Reading side-chain changes in a minibinder against a predicted kinase

The target, a predicted kinase from Streptomycetaceae (possibly one domain of it): MVFKLVESAQARWRAVTAPHLVALVRAGTRFSGGGQGADGGGPSDSFTRMDEVDLLPHLDGTERGLVVMMCGLPGSGKSTYARALESRGYTRLSIDEVVWARIGHDAADLDPADYERLKAAVEQELWNELLELMEAKLPVVIDYSFWNRATRERYKAAVESHGCRWELIRLRADLDTLRRRLAVRNEQTGANSVTVSDEVLERYFAAFEEPVGEGERVIVQE

The starting binder, 66 residues with three helices: EREAAKRVLRRRLRRLRELGARPFRRNASGREYDQIFAKARRKAAVLVESGTLTLEEIKEIYEEFA

Predicted structure:
């Protein structure tokens, strides 16, 4: 087991060398959006497949310099929507995904202070990546909750200052819908998800600063 | 734009080189390596498909980290 994992990591590094470059690029383009290995097995597609997500029509293809900002609570379908955009060629920025890759277990098992420090460090790294992506005019989807207005304004200002355009996609659901979706999700995925108690969800719902007049596009979830 | 796109790809490849040089760690570095490996491959494909970089430029960047 251990010996096998070490060899696999070294073998994968060698596979990105020049002798294998054409095969690696062709495999990526041939399976465009189809690969599942990178995101740790993903959610079960028995509910919604990425090609079955109803993306807003102008987001179905990529646009140079477009930054999509997801906005929603746990259970709203935010990450499913963002992954569908990723399958279309957007670069998806997700704090939770990076944290999972680094710690290898449910982030809820960390000491809260350590978890918050890690999230802050990861957010800073992803912020720097966002700046580079915007310089390159590559399409991006920021898979964050964007629950508070101050953070939304900060990101919009950064996007505009780089000559890019943003879209704010609000996936909205009432509290009962969120509870129902989270209950189903927790049963089916089991691991790799932060467990959100009803009490925590209610606090998040009450604290959520609904975008109004912020240029948002609202998608109601049922 | 092209130079920024090269920096984006180089960032991921530098991280892969760093992870590949580390001794084995229980699952964490392997999972992070696999995630970054897949993201780099997907990025390279998107850059070629969009015409932002040529396949030759991608090859040259990968060779920097060989």
């Amino acid at each position: 087991m251990v010996f096998k994992l070490v060899e696999s990591a070294q073998a994968r590094w060698r596979a990105v060398t020049a002798p294998h470059l054409v095969a690696l690029v062709r495999a990526g383009t041939r399976f465009s959006g189809g690969g599942q290995g990178a995101d740790g097995g993903g959610p079960s597609d028995s509910f919604t497949r990425m090609d079955e997500v109803d993306l807003l029509p102008h987001l179905d293809g990529t646009e140079r310099g477009l930054v999509v900002m997801m906005c929603g609570l746990p259970g709203s379908g935010k990450s499913t929507y963002a992954r569908a955009l990723e399958s279309r060629g957007y670069t998806r920025l997700s704090i939770d995904e990076v944290v999972w890759a680094r710690i290898g277990h449910d982030a809820a098992d960390l000491d809260p202070a350590d978890y918050e420090r890690l999230k802050a460090a990861v957010e800073q790294e992803l912020w720097n990546e966002l700046l580079e992506l915007m310089e390159a005019k590559l399409p991006v989807v920021i898979d964050y909750s964007f629950w508070n207005r101050a953070t939304r304004e900060r990101y919009k200002a950064a996007v505009e200052s780089h000559g890019c355009r943003w879209e704010l996609i609000r996936l909205r659901a009432d509290l009962d819908t969120l509870r129902r979706r989270l209950a189903v999700r927790n049963e089916q995925t089991g691991a790799n998800s932060v467990t959100v108690s009803d009490e925590v969800l209610e606090r998040y719902f009450a604290a959520f600063e609904e975008p109004v007049g912020e240029g948002e596009r609202v998608i109601v979830q049922e | 734009e092209r130079e920024a796109a090269k920096r984006v790809l180089r960032r991921r490849l530098r991280r892969l080189r760093e992870l590949g040089a580390r001794p084995f760690r229980r699952n964490a570095s392997g999972r992070e390596y696999d995630q970054i490996f897949a993201k780099a491959r997907r990025k390279a494909a998107v850059l070629v498909e969009s015409g932002t970089l040529t396949l030759e430029e991608i090859k040259e960047i990968y060779e920097e980290f060989a």

The target's site offers a hydrophobic stretch around Trp13 and Leu21, an acidic helix bearing Glu129, Glu132 and Glu135, and loops carrying Arg64 and Leu138. All structures and binding effects here come from computer models rather than measurements. Each design makes substitutions in the reference, meaning the best binder so far, and is compared with it.

1. Q: Weaker or stronger: the binder with Arg11→Asp, Phe37→Trp and Val48→Leu? A: Weaker, by prediction. In the reference, Arg11 forms a salt bridge with target Glu132, and Phe37 rests against target Val16. Aspartate could turn that charge attraction into repulsion, but the design cannot be placed reliably, so its contacts are unknown.

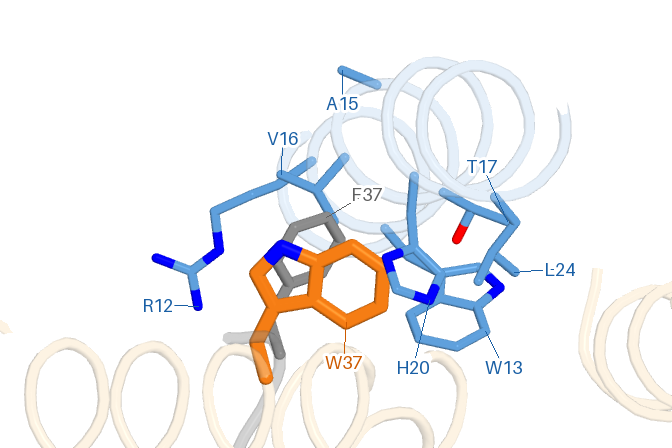
Phe37→Trp near target Trp13, Val16 and His20, with the old side chain gray, the new one orange and target residues blue. Only one of the repeated predictions is pictured each time, with dashes for its possible hydrogen bonds; the description keeps to bonds found in a majority of the models.

2. Q: How do Ala5→Val, Arg7→Trp and Arg17→Gly affect binding strength? A: Predicted strength decreases. The substitutions remove Arg7, which pairs with target Glu135, and Arg17, which lies against target Trp13. Glycine may also loosen the first helix, though there is no trustworthy pose to inspect.

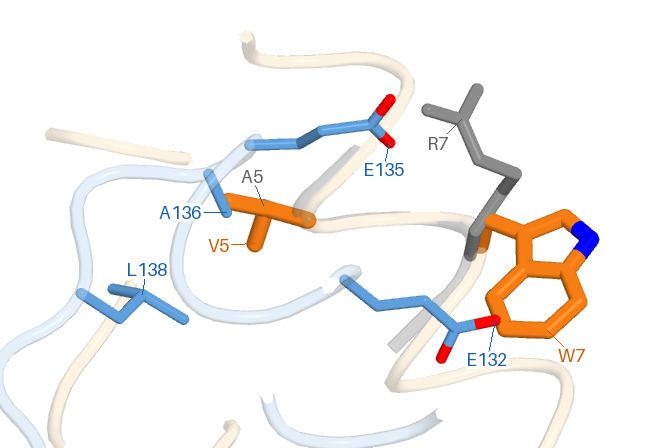
Arg7→Trp and Ala5→Val, overlaid on the reference pose, near target Glu132, Glu135 and Ala136.

3. Q: Are Arg7→Ile, Ala21→Leu and Phe65→His likely to reinforce the interaction? A: No, they are predicted to undermine it. Isoleucine cannot keep the salt bridge to target Glu135, and histidine is a more polar partner for target Trp13 than phenylalanine. Either could matter, but the binder's placement is uncertain.

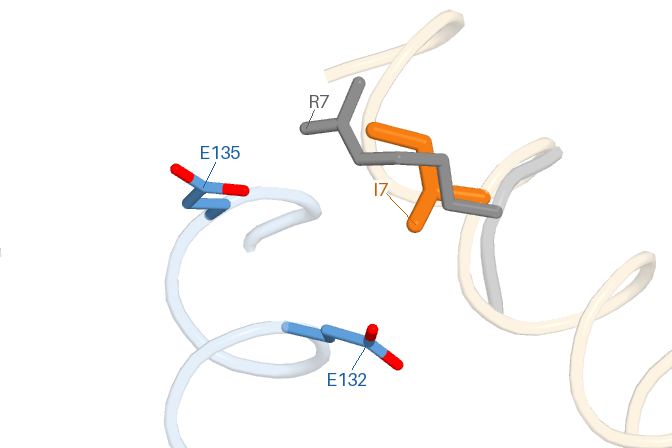
Arg7→Ile, overlaid on the reference pose, beside target Glu132 and Glu135.

4. Q: Would Arg11→Asp, Glu49→Lys and Lys59→Ala hurt how the binder sticks? A: Yes, they are predicted to hurt. The original residues meet target Glu132, Thr29 and Leu21, respectively. No dependable pose emerges, but an aspartate facing the acidic helix is again a plausible liability.

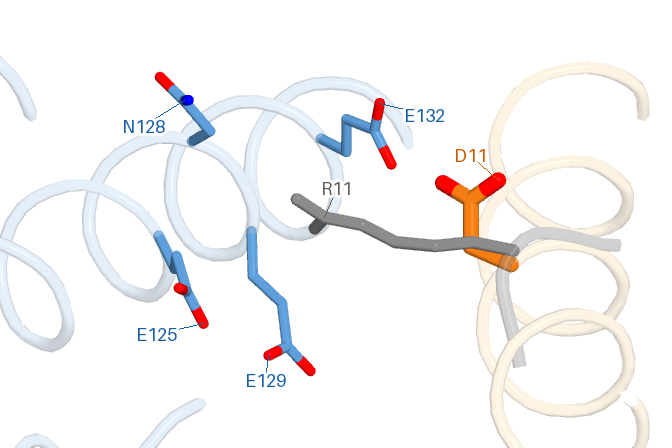
Arg11→Asp near target Glu125, Glu129 and Glu132.

5. Q: Is the design with Leu13→Phe, Ser50→Phe and Lys59→Glu worth making for tighter binding? A: Yes, the predicted gain is large. Ser50 has no steady partner, whereas Phe50 nestles against target Thr62, Glu63, Arg64 and Pro139. Phe13 lies against target Trp13, which leucine only grazes, while Glu59 gives up lysine's contact with target Leu21. The two rings probably bury more surface, although the pose shifts and no substitution is tested alone. This design becomes the reference, carrying all three forward.

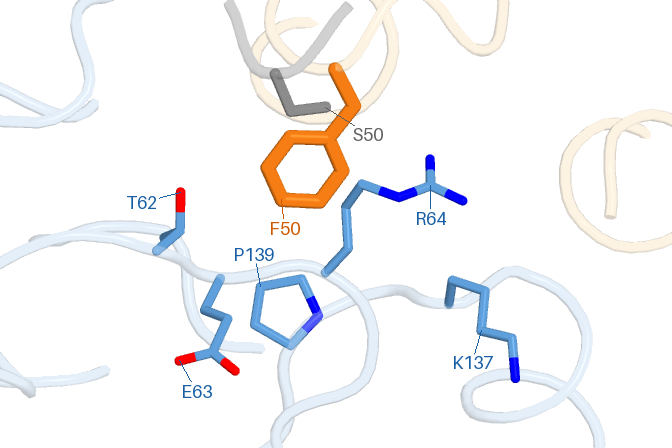
Ser50→Phe among target Thr62, Glu63, Arg64 and Pro139.

6. Q: Is the design with Arg12→Tyr, Leu55→Ala and Tyr62→Ile stronger or weaker than the reference? A: Neither; it is predicted to be about on par. In a shifted pose, Tyr12 replaces a salt bridge to target Glu129 with a hydrogen bond and packing. Ile62 adds a backbone hydrogen bond to target Trp13 and reaches target Ala18, Leu21 and Val22. Shortening Leu55 loses its own contact with Val22, perhaps offsetting these gains.

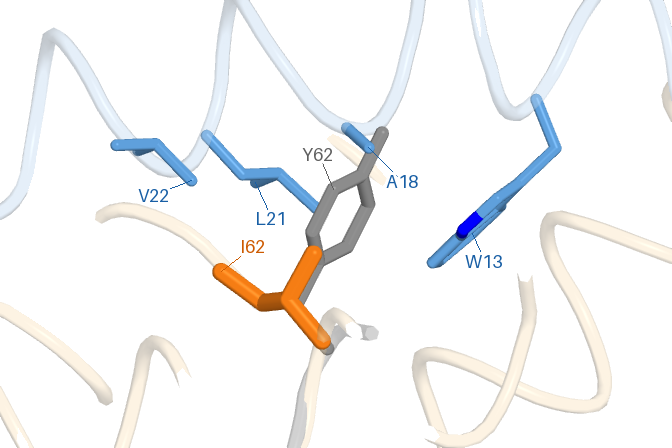
Tyr62→Ile, with the old binder overlaid on the new pose, near target Trp13, Ala18, Leu21 and Val22.

7. Q: Weaker or stronger: the binder with Arg12→Tyr, Phe24→Glu and Tyr62→Ile? A: Neither, as modelled. Tyr12 and Ile62 behave much as in design 6, and position 24 has no lasting target contact with either side chain. As the pose shifts, binder Arg7 loses target Glu132 and binder Val8 loses target Leu133, so gains and losses may cancel.

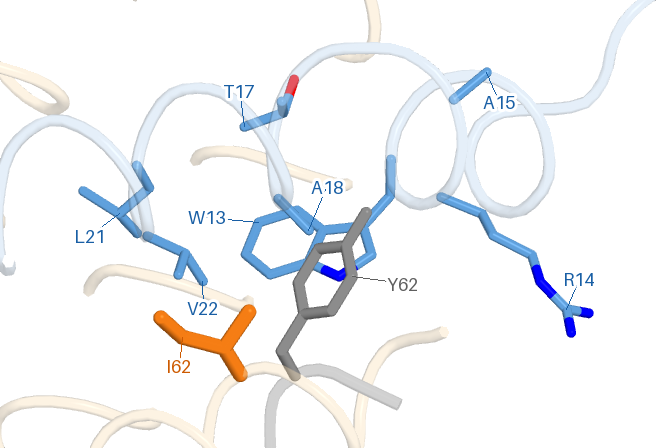
Tyr62→Ile beside target Trp13, Ala18 and Val22.

8. Q: What do Leu16→Met, Phe37→Asn and Ala66→Ser do to binding strength? A: Predicted strength is essentially unaffected. Met16 reaches target Trp13, and Ser66 gains a hydrogen bond to target Gln10. Asn37 trades the ring's packing against target Val16 and His20 for a hydrogen bond to target Thr17. Such bonds compete with water, which may explain why they bring no net gain.

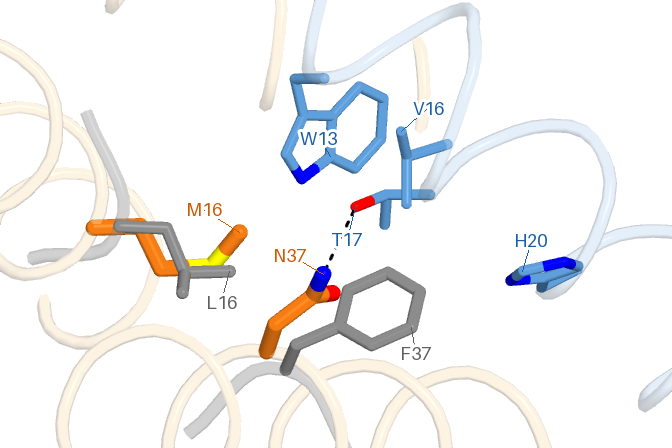
Phe37→Asn and Leu16→Met near target Trp13, Val16, Thr17 and His20.

9. Q: Is the interaction likely to be reinforced by Arg12→Tyr, Gly20→Leu and Tyr62→Ile? A: Yes, that is the prediction. Where Gly20 makes no steady contact, Leu20 fits against target Ala9, Arg12 and Trp13, with a backbone hydrogen bond to that arginine. The pose shifts, and Tyr12 and Ile62 again engage target Glu129 and Trp13. That pair brings no net gain in designs 6 and 7, which points toward Leu20, though each of those has its own third substitution. All three pass into the new reference.

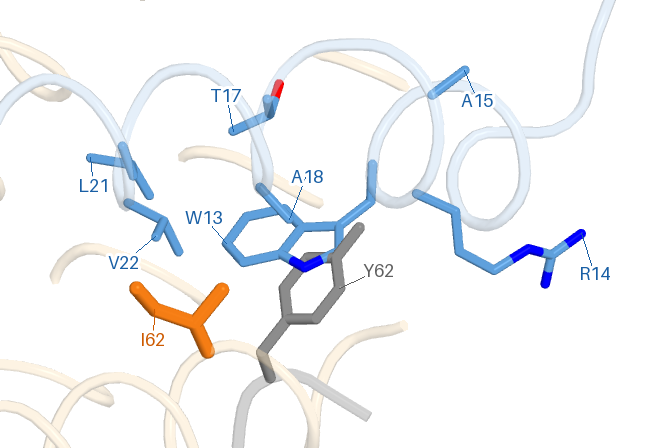
Tyr62→Ile near target Trp13, Ala18 and Leu21.

10. Q: Would Arg11→His, Phe13→Lys and Phe65→Ile hurt the binder's hold? A: Yes, a weaker hold is expected. Arg11 engages target Glu125, Glu129 and Glu132, but the shorter, mostly neutral histidine only brushes Glu132. Lys13 keeps target Trp13 but loses target Leu21, and Ile65 leaves Trp13 for target Arg14. Both charge pairing and hydrophobic packing seem to suffer.

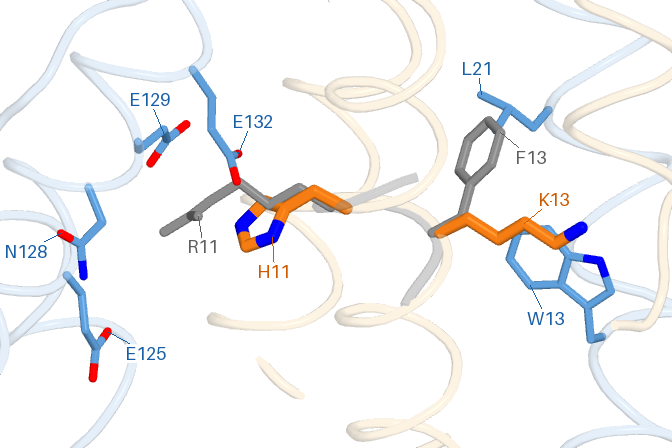
Arg11→His and Phe13→Lys with target Trp13, Leu21, Glu129 and Glu132.

11. Q: For tighter binding, is the design with Val8→Tyr, Glu32→Tyr and Phe37→Asn worth synthesizing? A: No, it is predicted to bind worse. Tyr8 gains a hydrogen bond to target Glu129, but binder Tyr12 loses its own as the pose shifts. Tyr32 abandons the salt bridge to target Arg102. Phe37 covers target Thr17, His20, Leu21 and Leu24, while asparagine retains only His20. These losses plausibly outweigh the gain.

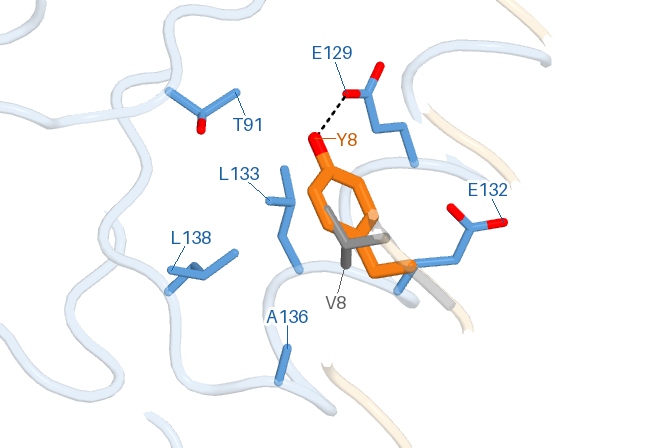
Val8→Tyr among target Glu129, Glu132, Leu133 and Leu138.

12. Q: Do Tyr33→Pro, Leu55→Tyr and Ile62→Val give a stronger or weaker binder than the reference? A: Weaker, as computed. Tyr55 still meets target Val25 and Arg26, and Val62 preserves isoleucine's contacts. Suspicion therefore falls on Pro33, which loses a hydrogen bond to target Thr17 and may distort the second helix, though the pose also moves.

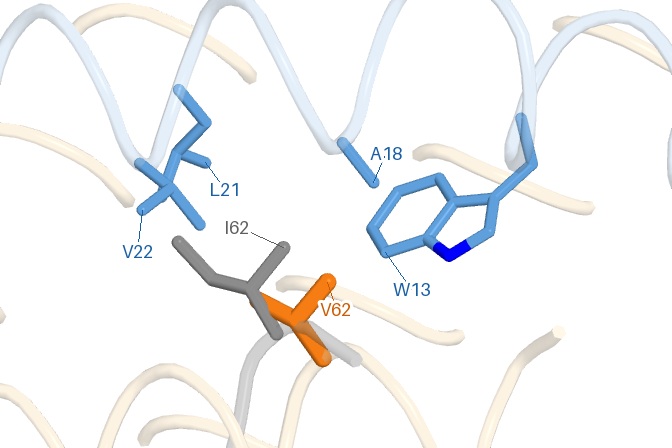
Ile62→Val beside target Trp13, Ala18, Leu21 and Val22.

13. Q: Weaker or stronger: the binder with Lys39→His, Phe50→Tyr and Phe65→Met? A: Weaker, by prediction. His39 loses lysine's salt bridge to target Glu129. Tyr50 gains hydrogen bonds to target Thr62 and the neighbouring backbone, but leaves target Leu59 and Gly61. Met65 still touches target Trp13, without an aromatic ring. The new polar contacts apparently fail to repay what is lost.

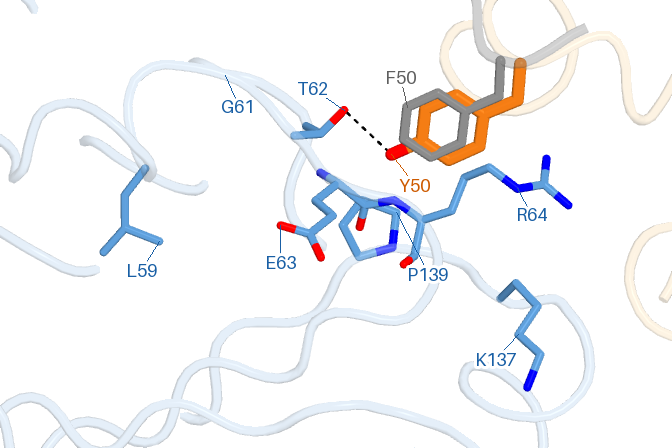
Phe50→Tyr among target Leu59, Gly61, Thr62, Arg64 and Pro139.

14. Q: What is the impact of Arg17→Lys, Lys43→Ile and Ile62→Pro on binding strength? A: Computed strength stays about the same. Arg17 lies against target Ala9, Gln10 and Trp13, whereas lysine merely skims Trp13. Pro62 keeps target Ala18 but loses Trp13. Ile43 exchanges hydrogen bonds to target Gly89 and Thr91 for added packing against target Leu138. The contacts do not readily explain why these losses are tolerated.

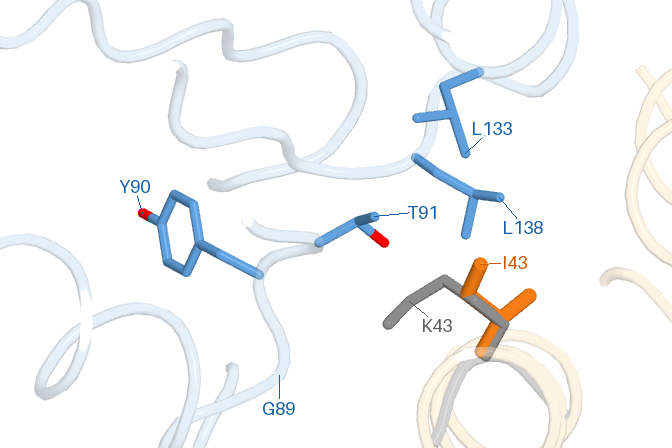
Lys43→Ile near target Gly89, Thr91 and Leu138.

15. Q: Are Phe13→Tyr, Glu32→Tyr and Arg41→Ser likely to reinforce the interaction? A: No, they are expected to undermine it. Tyr13 keeps phenylalanine's partners, but Tyr32 again forfeits the salt bridge to target Arg102. Ser41 still touches target Leu24, yet lacks the long arginine's hydrogen bond to the backbone of target Asp54. These polar losses are plausible causes.

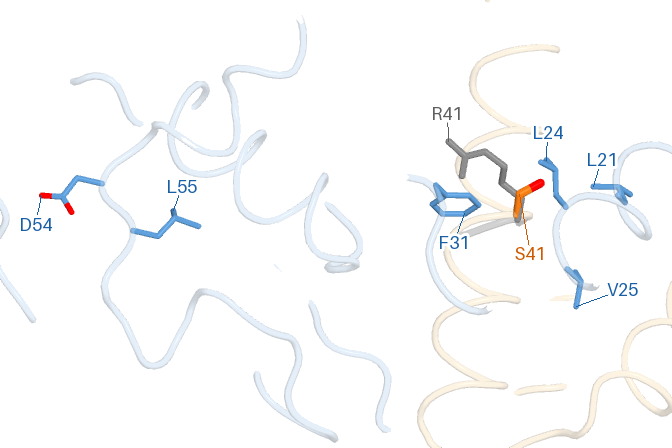
Arg41→Ser near target Leu24, Val25 and Asp54.

The best overall is design 9, predicted to bind far better than the start, with a confidently modelled interface. It carries Arg12→Tyr, Leu13→Phe, Gly20→Leu, Ser50→Phe, Lys59→Glu and Tyr62→Ile.

Its sequence: EREAAKRVLRRYFRRLRELLARPFRRNASGREYDQIFAKARRKAAVLVEFGTLTLEEIEEIIEEFA

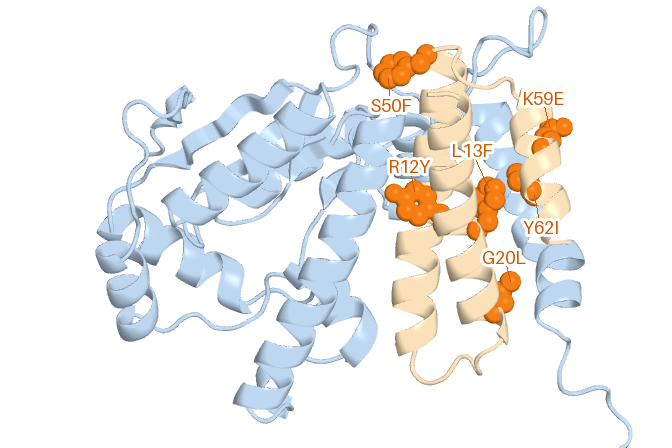
The whole final complex, with the target pale blue, the binder pale orange and side chains that differ from the start as orange spheres.

What does this target want? The predictions favor hydrophobic side chains in two regions: binder Phe13, Leu20 and Phe65 around target Trp13, and binder Phe50 against the target loops bearing Leu59, Arg64 and Pro139. They also favor complementary charges, with binder Arg7, Arg11 and Lys39 facing the acidic helix and binder Glu32 facing target Arg102. Binder position 62 appears more permissive.

Because substitutions come in groups, each preference is an inference. With that caution, the predictions argue against aspartate at binder position 11, tyrosine at 32, proline at 33, and giving up the rings at 13 or 65. Extra hydrogen bonds alone are no assurance of stronger predicted binding.